Interviewer: The target is a nucleotide-diphospho-sugar transferase domain-containing protein from Strongylus vulgaris: MSSESFKATVNSLPPNEEAFVLILNSHALNMTLNWLCNTEGLEGVHNKSLVVTLDKKAADILRELWPNVRQLNWLVPALEQPFNYGDGPYQLFYLFRANLARSLLASGRSFWMIQQVQFR

The starting binder is an antibody Fv: VH: QVQLQQPGAELVRPGASVKLSCKASGYTFTGYQINWFKQRPDQGLEWIGRINLSTGSTHYNQKFKDKAILTVDRSSSTAYMQLSSLTSEDSAVYYCTRSESPSSNGPRKDYWGQGTSVTVSS VL: DVVMTQTPLSLPVSLGDQASISCRSSQTNDDELLELLRHWYLQKPGQSPKLLIYKLSERASGVPDRFSGSGSGTDFTLKISRVEAEDLGVYFCSQRHDGDRTFGGGTKLEIK

Folding the sequences together gives this model.
């Protein structure tokens, strides 16, 4: 992910509003699709939402179904597979999530991390 | 209603450049992307690239990265595609298009411009 | 790269006939989620393409129910139960892959 692409996308979010940030791969896609469907009628929610897709399949499906929701494609091949609480890919996901949060804060953006995947 | 307005035809000389416009109109102009497609008479549609109208961010099909430049003028709600170093292979109809997300109560809509026919001839 | 292969290239019909057009995606993934990325379009003479079917089998706005889509795996099909004069034109299948839609070469539906 280029720094310029990240900044352009984040800076396009409404100013002075907290963003809703969802991180997913294709194996967690159904929960994100349900969230987007259930929040579609809530004024302003999609406009301040940012989906961060970890694989190409999730990226393609979300661009197909929700082309107007902002998307960052941050491909992480080790996170394409399902993972369990406490395994190596789970540790990598937490590191990725922390780095994303740091980058959002460095850009001056307040946010909520929405996508809570139930771990096994 | 969202409409995408394109000029009907452009006649250009080989080696020249042309700048094709796609003017968006309707209540909502923000937060969406415009995609461009090429269609030659005896061939199908090819995706050229897309531009985000809010940020100006672009993504190109590798085949077209040295042929096309996508830009936006936010003040006029117009997306542009400049085609350079034109040859007969660039003679085609060029479409701009936008998709809306399905609503909970309705099926998906696509919006397509009427297309600009570009003819490259001496 | 993904290649979309349509058959037949030309389909002559009489009005009222049933028509069937097939498409095969070169993407050899058996994930059912990929079916969500599959579409059918109709382009009438002198017009831009119009979306008929998305998500494999869902009809777009204003599309009559004589049009139906189905499929599994790499193969998907458009059926028209009774062809009307307004249905004539070129049909394209497509699939989103790595950016945007990749289209098939088209099937011309025309009168015998």
């Amino acid at each position: 992910m280029s720094s310029e692409s990240f900044k352009a996308t984040v800076n396009s979010l409404p100013p002075n509003e907290e963003a809703f940030v969802l991180i997913l791969n294709s194996h967690a896609l159904n929960m994100t699709l349900n969230w987007l469907c259930n929040t579609e009628g809530l004024e302003g929610v999609h406009n301040k939402s940012l989906v961060v897709t970890l694989d190409k399949k999730a990226a393609d499906i979300l661009r197909e179904l929700w082309p107007n929701v902002r998307q960052l494609n941050w491909l992480v091949p080790a996170l394409e597979q399902p993972f369990n609480y406490g395994d190596g890919p789970y540790q990598l996901f937490y590191l990725f999530r922390a780095n994303l949060a740091r980058s959002l804060l460095a850009s001056g953006r307040s946010f909520w991390m929405i996508q809570q995947v139930q771990f096994r | 209603q969202v409409q995408l307005q394109q000029p009907g035809a452009e006649l250009v000389r080989p080696g020249a450049s042309v700048k094709l416009s796609c003017k968006a109109s309707g209540y909502t102009f923000t937060g969406y992307q415009i995609n461009w497609f090429k269609q030659r008479p005896d061939q199908g549609l090819e995706w050229i690239g897309r531009i985000n109208l809010s940020t100006g961010s672009t993504h190109y099909n590798q085949k077209f990265k040295d042929k096309a430049i996508l830009t936006v003028d936010r003040s006029s709600s117009t997306a542009y595609m400049q085609l350079s170093s034109l040859t007969s292979e660039d003679s085609a109809v060029y479409y701009c298009t936008r998709s809306e997300s399905p609503s909970s109560n309705g099926p998906r809509k696509d919006y397509w411009g009427q297309g600009t026919s570009v003819t490259v001839s001496s | 790269d993904v290649v979309m292969t349509q058959t037949p290239l030309s389909l002559p019909v009489s009005l009222g006939d049933q028509a069937s057009i097939s498409c095969r995606s070169s993407q050899t993934n058996d994930d059912e989620l990929l079916e969500l990325l599959r579409h059918w379009y109709l382009q009438k003479p002198g017009q831009s393409p119009k979306l008929l079917i998305y998500k494999l089998s869902e009809r777009a706005s204003g599309v009559p129910d004589r049009f139906s889509g189905s499929g599994s795996g790499t193969d998907f099909t458009l059926k028209i139960s009774r062809v009307e004069a307004e249905d004539l034109g070129v049909y394209f299948c497509s699939q989103r892959h790595d950016g945007d839609r990749t289209f098939g070469g088209g099937t011309k539906l025309e009168i015998k």

What does the site look like?

Designer: Every structure and outcome here is a computed prediction, unconfirmed by measurement. Numbering is sequential along each chain; binder residues carry VH or VL, and unlabelled residues are the target's.

The site centers on a helix bearing charged K56, K57, D60, R63 and E64 beside nonpolar I61 and L65, followed by a loop from W66 to R70. VL covers much of the helix, while VH reaches R63, E64, E40 and S12. Each trial builds on the incumbent, the best design so far.

Interviewer: What happens with VH Q33→L + VH R50→M?

Designer: VH Q33 hydrogen-bonds to R63, and VH R50 lies against it despite their shared positive charge. Predicted stability is essentially unchanged, so the starting design stays. The leucine meets P67 and the methionine keeps the R63 contact. Relief from repulsion may offset the lost hydrogen bond.

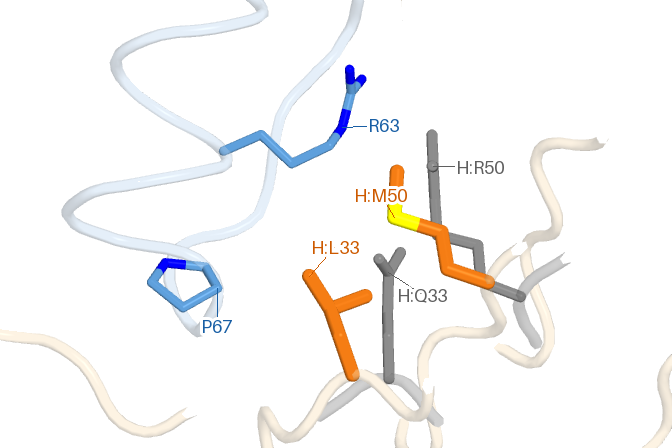
VH Q33→L + VH R50→M near R63 and P67, with old side chains gray, new ones orange and target residues blue. Throughout, dashed lines are the polar contacts of just the one model drawn; the description keeps to bonds found in a majority of the models.

Interviewer: And VH S101→N + VL R96→V?

Designer: VH S101 only grazes L65 through N68; VL R96 contacts D60 and R63 and forms a salt bridge with E64. The pair is predicted to stabilize the complex and carries forward. The asparagine rests on W66, P67 and N68, hydrogen-bonding to the N68 backbone. The valine touches D60 and E64, while VL R101 takes over the salt bridge. A closer loop fit may help, though neither substitution is isolated.

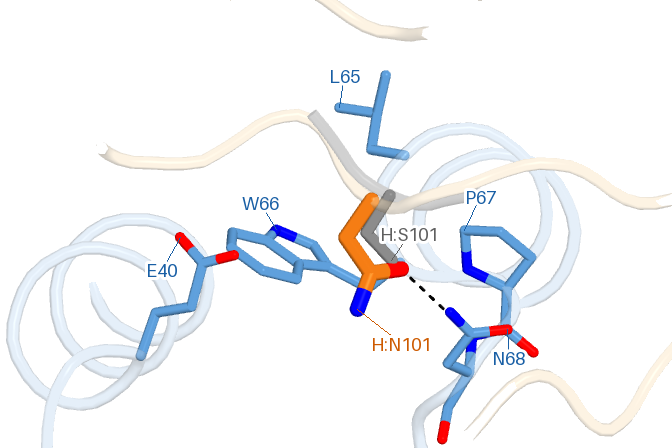
VH S101→N beside W66, P67 and N68.

Interviewer: What about VH S54→I?

Designer: This CDR-H2 serine just brushes S12. Isoleucine is predicted to stabilize the complex greatly and joins the incumbent. It only skims A8, T9, S12 and R70, but VH Y32 gains contacts with V69 and R70, while a few others fade. A larger nonpolar side chain may seat VH better, although its light contacts hardly explain so large a gain.

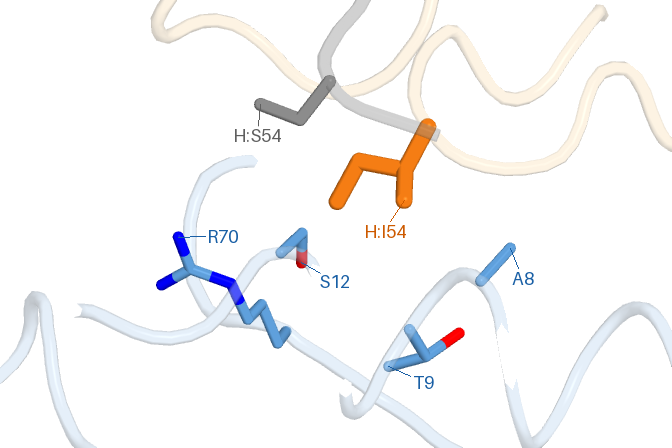
VH S54→I among A8, T9, S12 and R70.

Interviewer: How does VH I54→V + VH S99→G + VL L37→W + VL D98→R fare?

Designer: VH I54 skims that same patch, and VH S99 bonds through its backbone to N68. VL L37 lies across D60, I61 and E64, and the VL D98 backbone bonds to like-charged D60. This set is predicted to destabilize the complex severely and is dropped. No reliable pose emerges; tryptophan crowding the helix is only one possible cause.

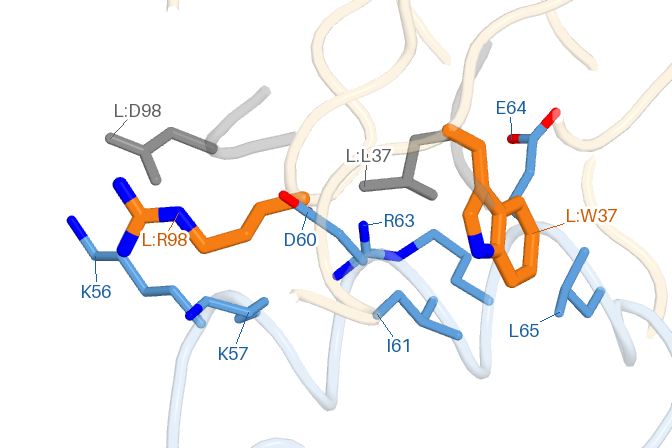
VL L37→W + VL D98→R laid onto the earlier pose near D60, I61 and E64.

Interviewer: And VH G31→H + VH Q33→W + VH N101→L + VL L33→M?

Designer: VH G31 grazes N68, and VH Q33 touches P67 and bonds to the R63 backbone. VH N101 holds W66 and N68; VL L33 contacts S26, L29 and K57. Together they are predicted to destabilize the complex, so the incumbent stands. The histidine still grazes N68, the tryptophan meets R63, and the methionine meets L29 and N30. The leucine finds no lasting contact, and several hydrogen bonds to N68 vanish, suggesting a looser hold on the loop.

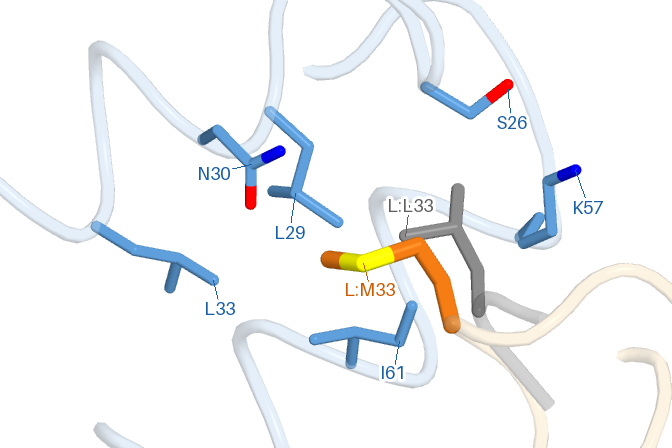
VL L33→M near S26, L29, N30 and K57.

Interviewer: What does VH Y32→N do?

Designer: The tyrosine lies against N68, V69 and R70, hydrogen-bonding to R70 and, through its backbone, N68. The complex is predicted to be about as stable, and tyrosine stays. Asparagine gives up V69 and R70 but adds a bond to the N68 backbone, perhaps an even trade.

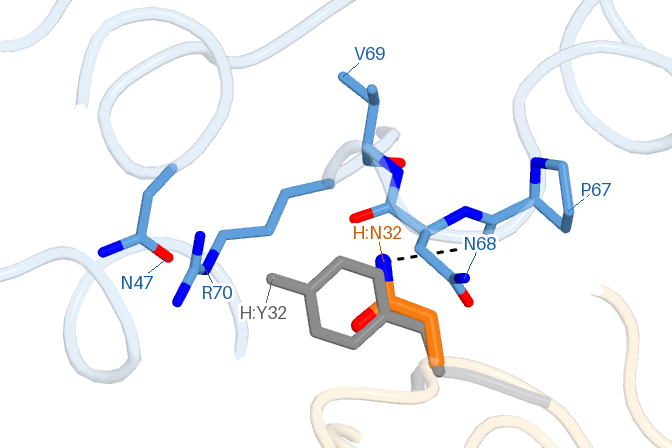
VH Y32→N beside N68, V69 and R70.

Interviewer: And VH Q33→I + VH T55→N?

Designer: VH Q33 engages P67 and the R63 backbone, while VH T55 rests on S5 and A8. Little change in stability is predicted, and neither is kept. The isoleucine contacts R63 and P67, and the asparagine hydrogen-bonds to S5 and T9. Bonds lost from VH Y32 to R70 and VH S57 to S5 may cancel those gains.

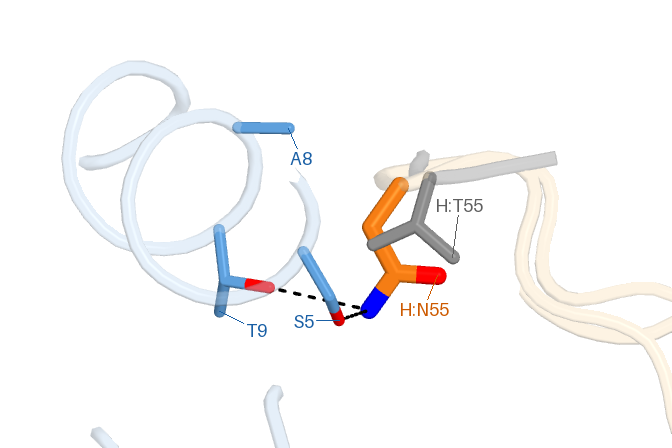
VH T55→N near S5, A8 and T9.

Interviewer: What about VH N101→F alone?

Designer: The asparagine touches W66 and bonds to the N68 backbone. Phenylalanine is predicted to destabilize the complex and is discarded. Its ring lies on L65 and P67 instead, and VH S99 also loses its bond to N68. Nonpolar bulk apparently cannot replace the fit against W66 and N68.

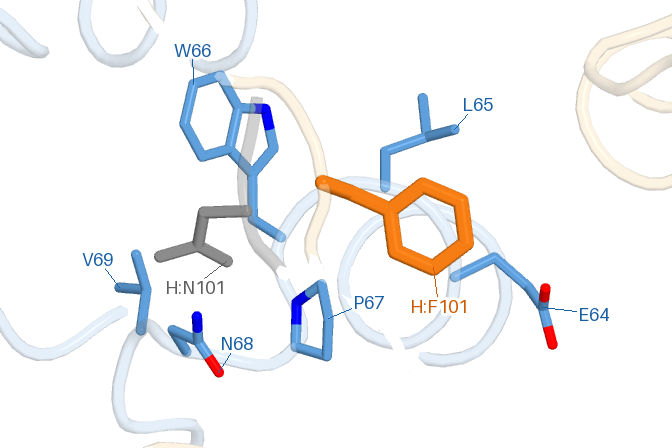
VH N101→F beside L65, W66, P67 and N68.

Interviewer: How about VH S57→D + VH N101→P + VH N105→R + VH R108→L?

Designer: VH S57 hydrogen-bonds to S5, VH N101 holds W66 and N68, VH N105 has no persistent partner, and VH R108 forms a salt bridge with E64. The combination is predicted to stabilize the complex and becomes the incumbent. The aspartate keeps the S5 bond, the proline fits against W66, P67 and N68, the new arginine stays free, and the leucine meets L65. VH I54 now settles onto A8 and S12. Proline may stiffen CDR-H3 in a suitable shape, but the credit belongs to the group.

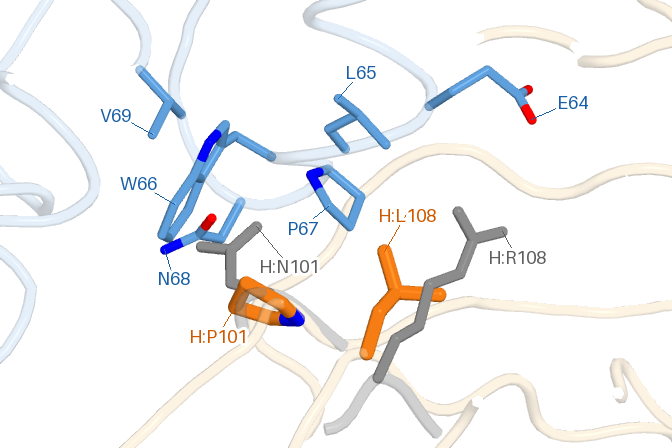
VH N101→P + VH R108→L along E64 through V69.

Interviewer: And VH R50→K + VH P102→F + VH S104→W + VL L37→G?

Designer: VH R50 touches R63, VH P102 rests on W66, VH S104 brushes E40, and VL L37 spans D60, I61 and E64. These substitutions are predicted to destabilize the complex sharply and are rejected. With no dependable pose, I can only suggest that glycine leaves a gap or that the new rings crowd CDR-H3.

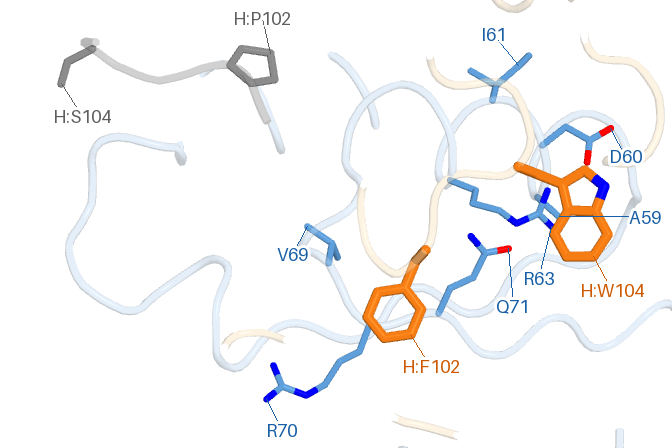
VH P102→F + VH S104→W laid onto the earlier pose, with R63, V69 and R70.

Interviewer: What of VH I54→D + VH E100→S + VH P101→S + VH P102→A?

Designer: VH I54 sits on A8 and S12, and VH E100 grazes P67. Both prolines touch W66, with VH P101 also covering P67 and N68. The set is predicted to destabilize the complex greatly, so nothing carries forward. Its pose is too uncertain to read, though losing nonpolar contact and proline rigidity together is plausibly costly.

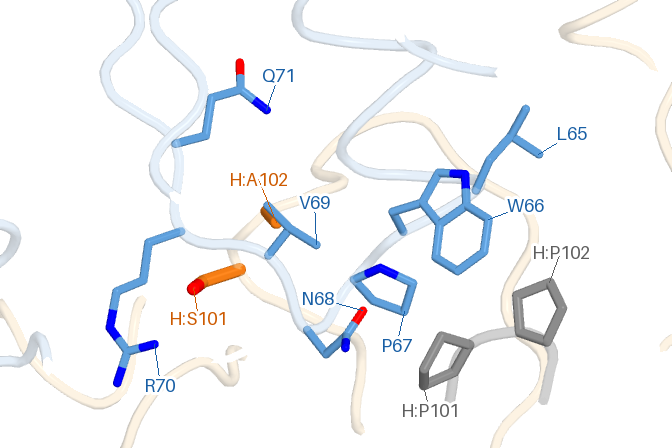
VH P101→S + VH P102→A laid onto the earlier pose near W66, P67 and N68.

Interviewer: And VH I54→K by itself?

Designer: The isoleucine contacts A8 and S12. Lysine is predicted to destabilize the complex strongly, so isoleucine remains. That packing disappears, and the new positive charge sits near R70. Lost nonpolar contact and repulsion probably both contribute.

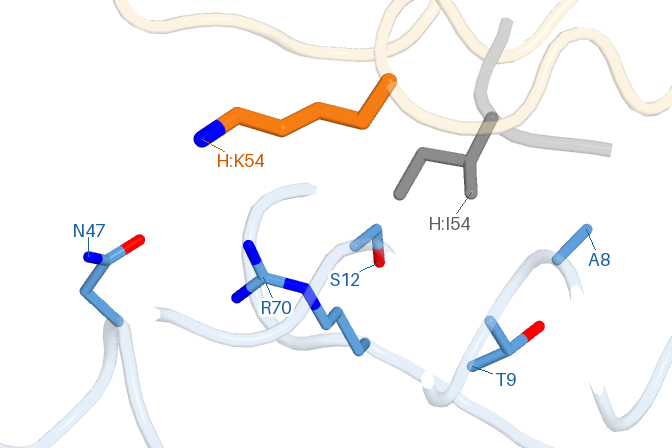
VH I54→K near A8, S12 and R70.

Interviewer: What happens with VH Y32→W + VH R50→G + VH I54→T + VL D98→A?

Designer: VH Y32 touches N68 and R70 and shares a backbone hydrogen bond with P67. VH R50 contacts R63, VH I54 covers A8 and S12, and VL D98 engages K56 and D60. This trial is predicted to destabilize the complex heavily and is set aside. The tryptophan and threonine make only glancing contacts, the glycine makes no steady one, and the alanine keeps just the backbone bond to D60. Thinner packing at several places is the likely cost.

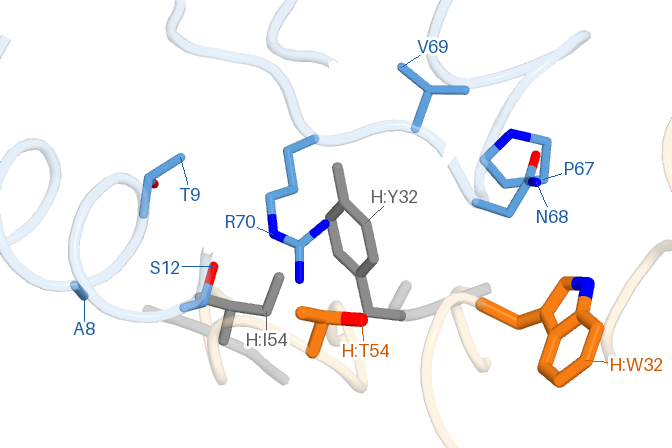
VH Y32→W + VH I54→T near S12, P67, N68 and R70.

Interviewer: And VH P101→R?

Designer: The proline lies against W66, P67 and N68. Predicted stability holds about level, leaving proline in place. Arginine keeps W66, forms a salt bridge with E40, and hydrogen-bonds with L65 and N68. These gains may balance the contacts lost by VH P102 and VH L108.

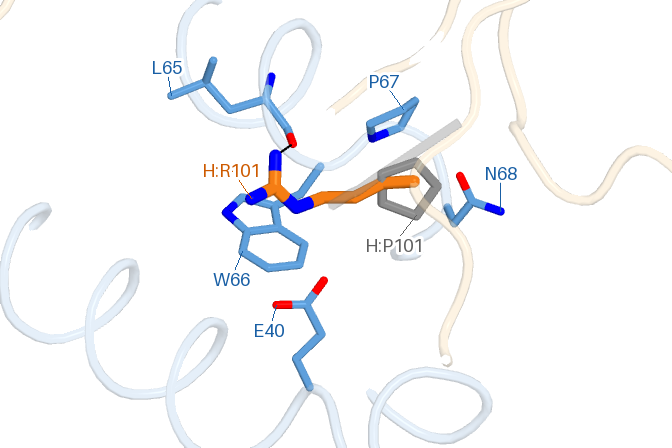
VH P101→R with E40, L65, W66 and N68.

Interviewer: How does VH G31→T + VH P101→T + VH L108→K + VL K55→W fare?

Designer: VH G31 brushes P67 and N68, VH P101 covers W66 through N68, and both VH L108 and VL K55 touch L65. The group is predicted to destabilize the complex and is not kept. VH T31 gains packing on P67 and N68, and VL W55 engages E64 and L65, but VH T101 and VH K108 scarcely reach the target. VH P102 also leaves W66, so the CDR-H3 losses seem to outweigh the gains.

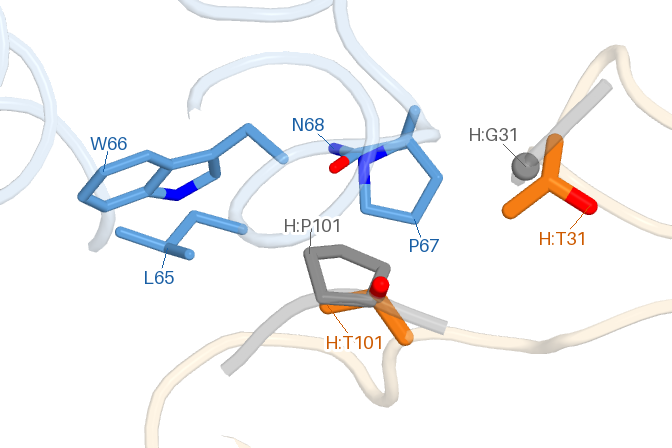
VH G31→T + VH P101→T beside W66, P67 and N68.

Interviewer: What about VH T55→A + VL L33→I + VL L37→I + VL G99→I?

Designer: VH T55 touches S5, VL L33 meets S26 and L29, VL L37 spans D60, I61 and E64, and the VL G99 backbone bonds to D60. The incumbent stays, as these are predicted to destabilize the complex severely. No trustworthy pose shows why, though isoleucines, which branch near the backbone, may fit these VL loops poorly.

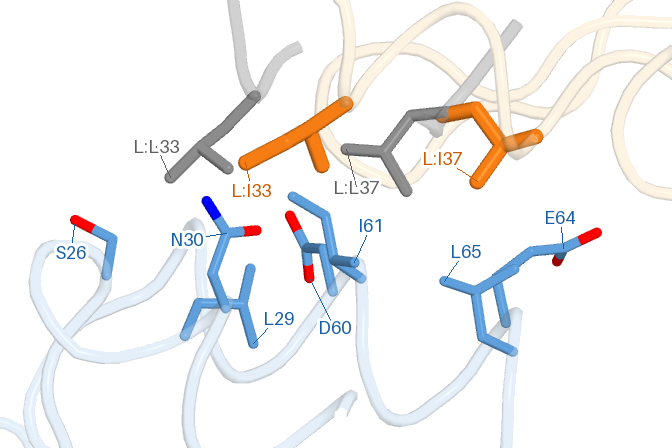
VL L33→I + VL L37→I laid onto the earlier pose near L29, D60, I61 and E64.

Interviewer: And VL G99→Q?

Designer: The glycine hydrogen-bonds to D60 through its backbone. Glutamine is predicted to destabilize the complex and is dropped. That bond survives, while VH P102 loses W66 and VH I54 gains R70. The contacts offer no clear explanation; CDR-L3 may need glycine's conformational freedom.

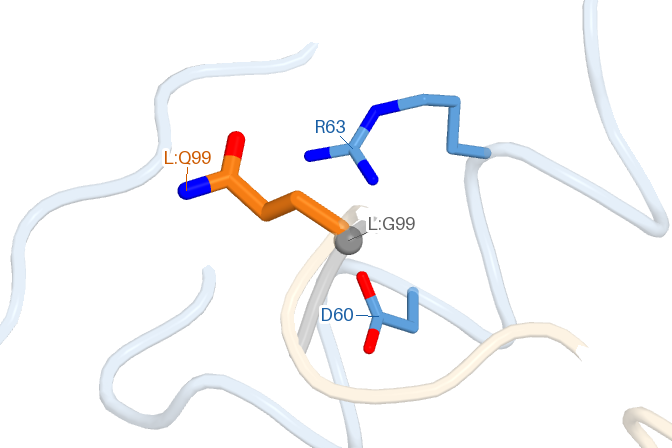
VL G99→Q near D60 and R63.

Interviewer: Which design is best overall?

Designer: The one carrying VH S54→I + VH S57→D + VH S101→P + VH N105→R + VH R108→L + VL R96→V. Together these are predicted to stabilize the complex greatly relative to the start, with a confidently modelled interface.

Its sequence is: VH: QVQLQQPGAELVRPGASVKLSCKASGYTFTGYQINWFKQRPDQGLEWIGRINLITGDTHYNQKFKDKAILTVDRSSSTAYMQLSSLTSEDSAVYYCTRSEPPSSRGPLKDYWGQGTSVTVSS VL: DVVMTQTPLSLPVSLGDQASISCRSSQTNDDELLELLRHWYLQKPGQSPKLLIYKLSERASGVPDRFSGSGSGTDFTLKISRVEAEDLGVYFCSQVHDGDRTFGGGTKLEIK

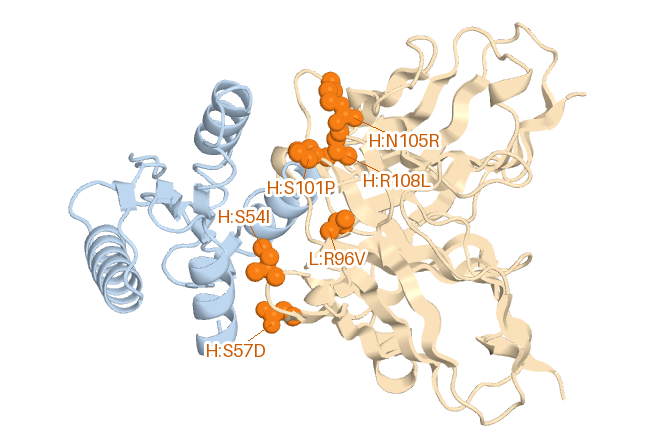
The final complex, with the target pale blue, the binder pale orange and side chains that differ from the start as orange spheres.

Interviewer: What does this target want from a binder?

Designer: The predictions most clearly favor nonpolar isoleucine at VH 54, against A8 and S12. At VH 101 they favor a residue that engages both W66 and N68, as proline, arginine and asparagine do. On the helix, the favored design places VH L108 on L65 and VL L37 and VL V96 across D60 and E64, with VL R101 pairing with E64, though these contributions are not isolated. VH 32 accepts tyrosine or asparagine, both touching N68.

They argue against lysine at VH 54 near R70, phenylalanine at VH 101, and glutamine in place of VL G99. Every trial replacing VL L37 loses a reliable pose, always alongside other substitutions, so the predictions tentatively favor keeping that leucine.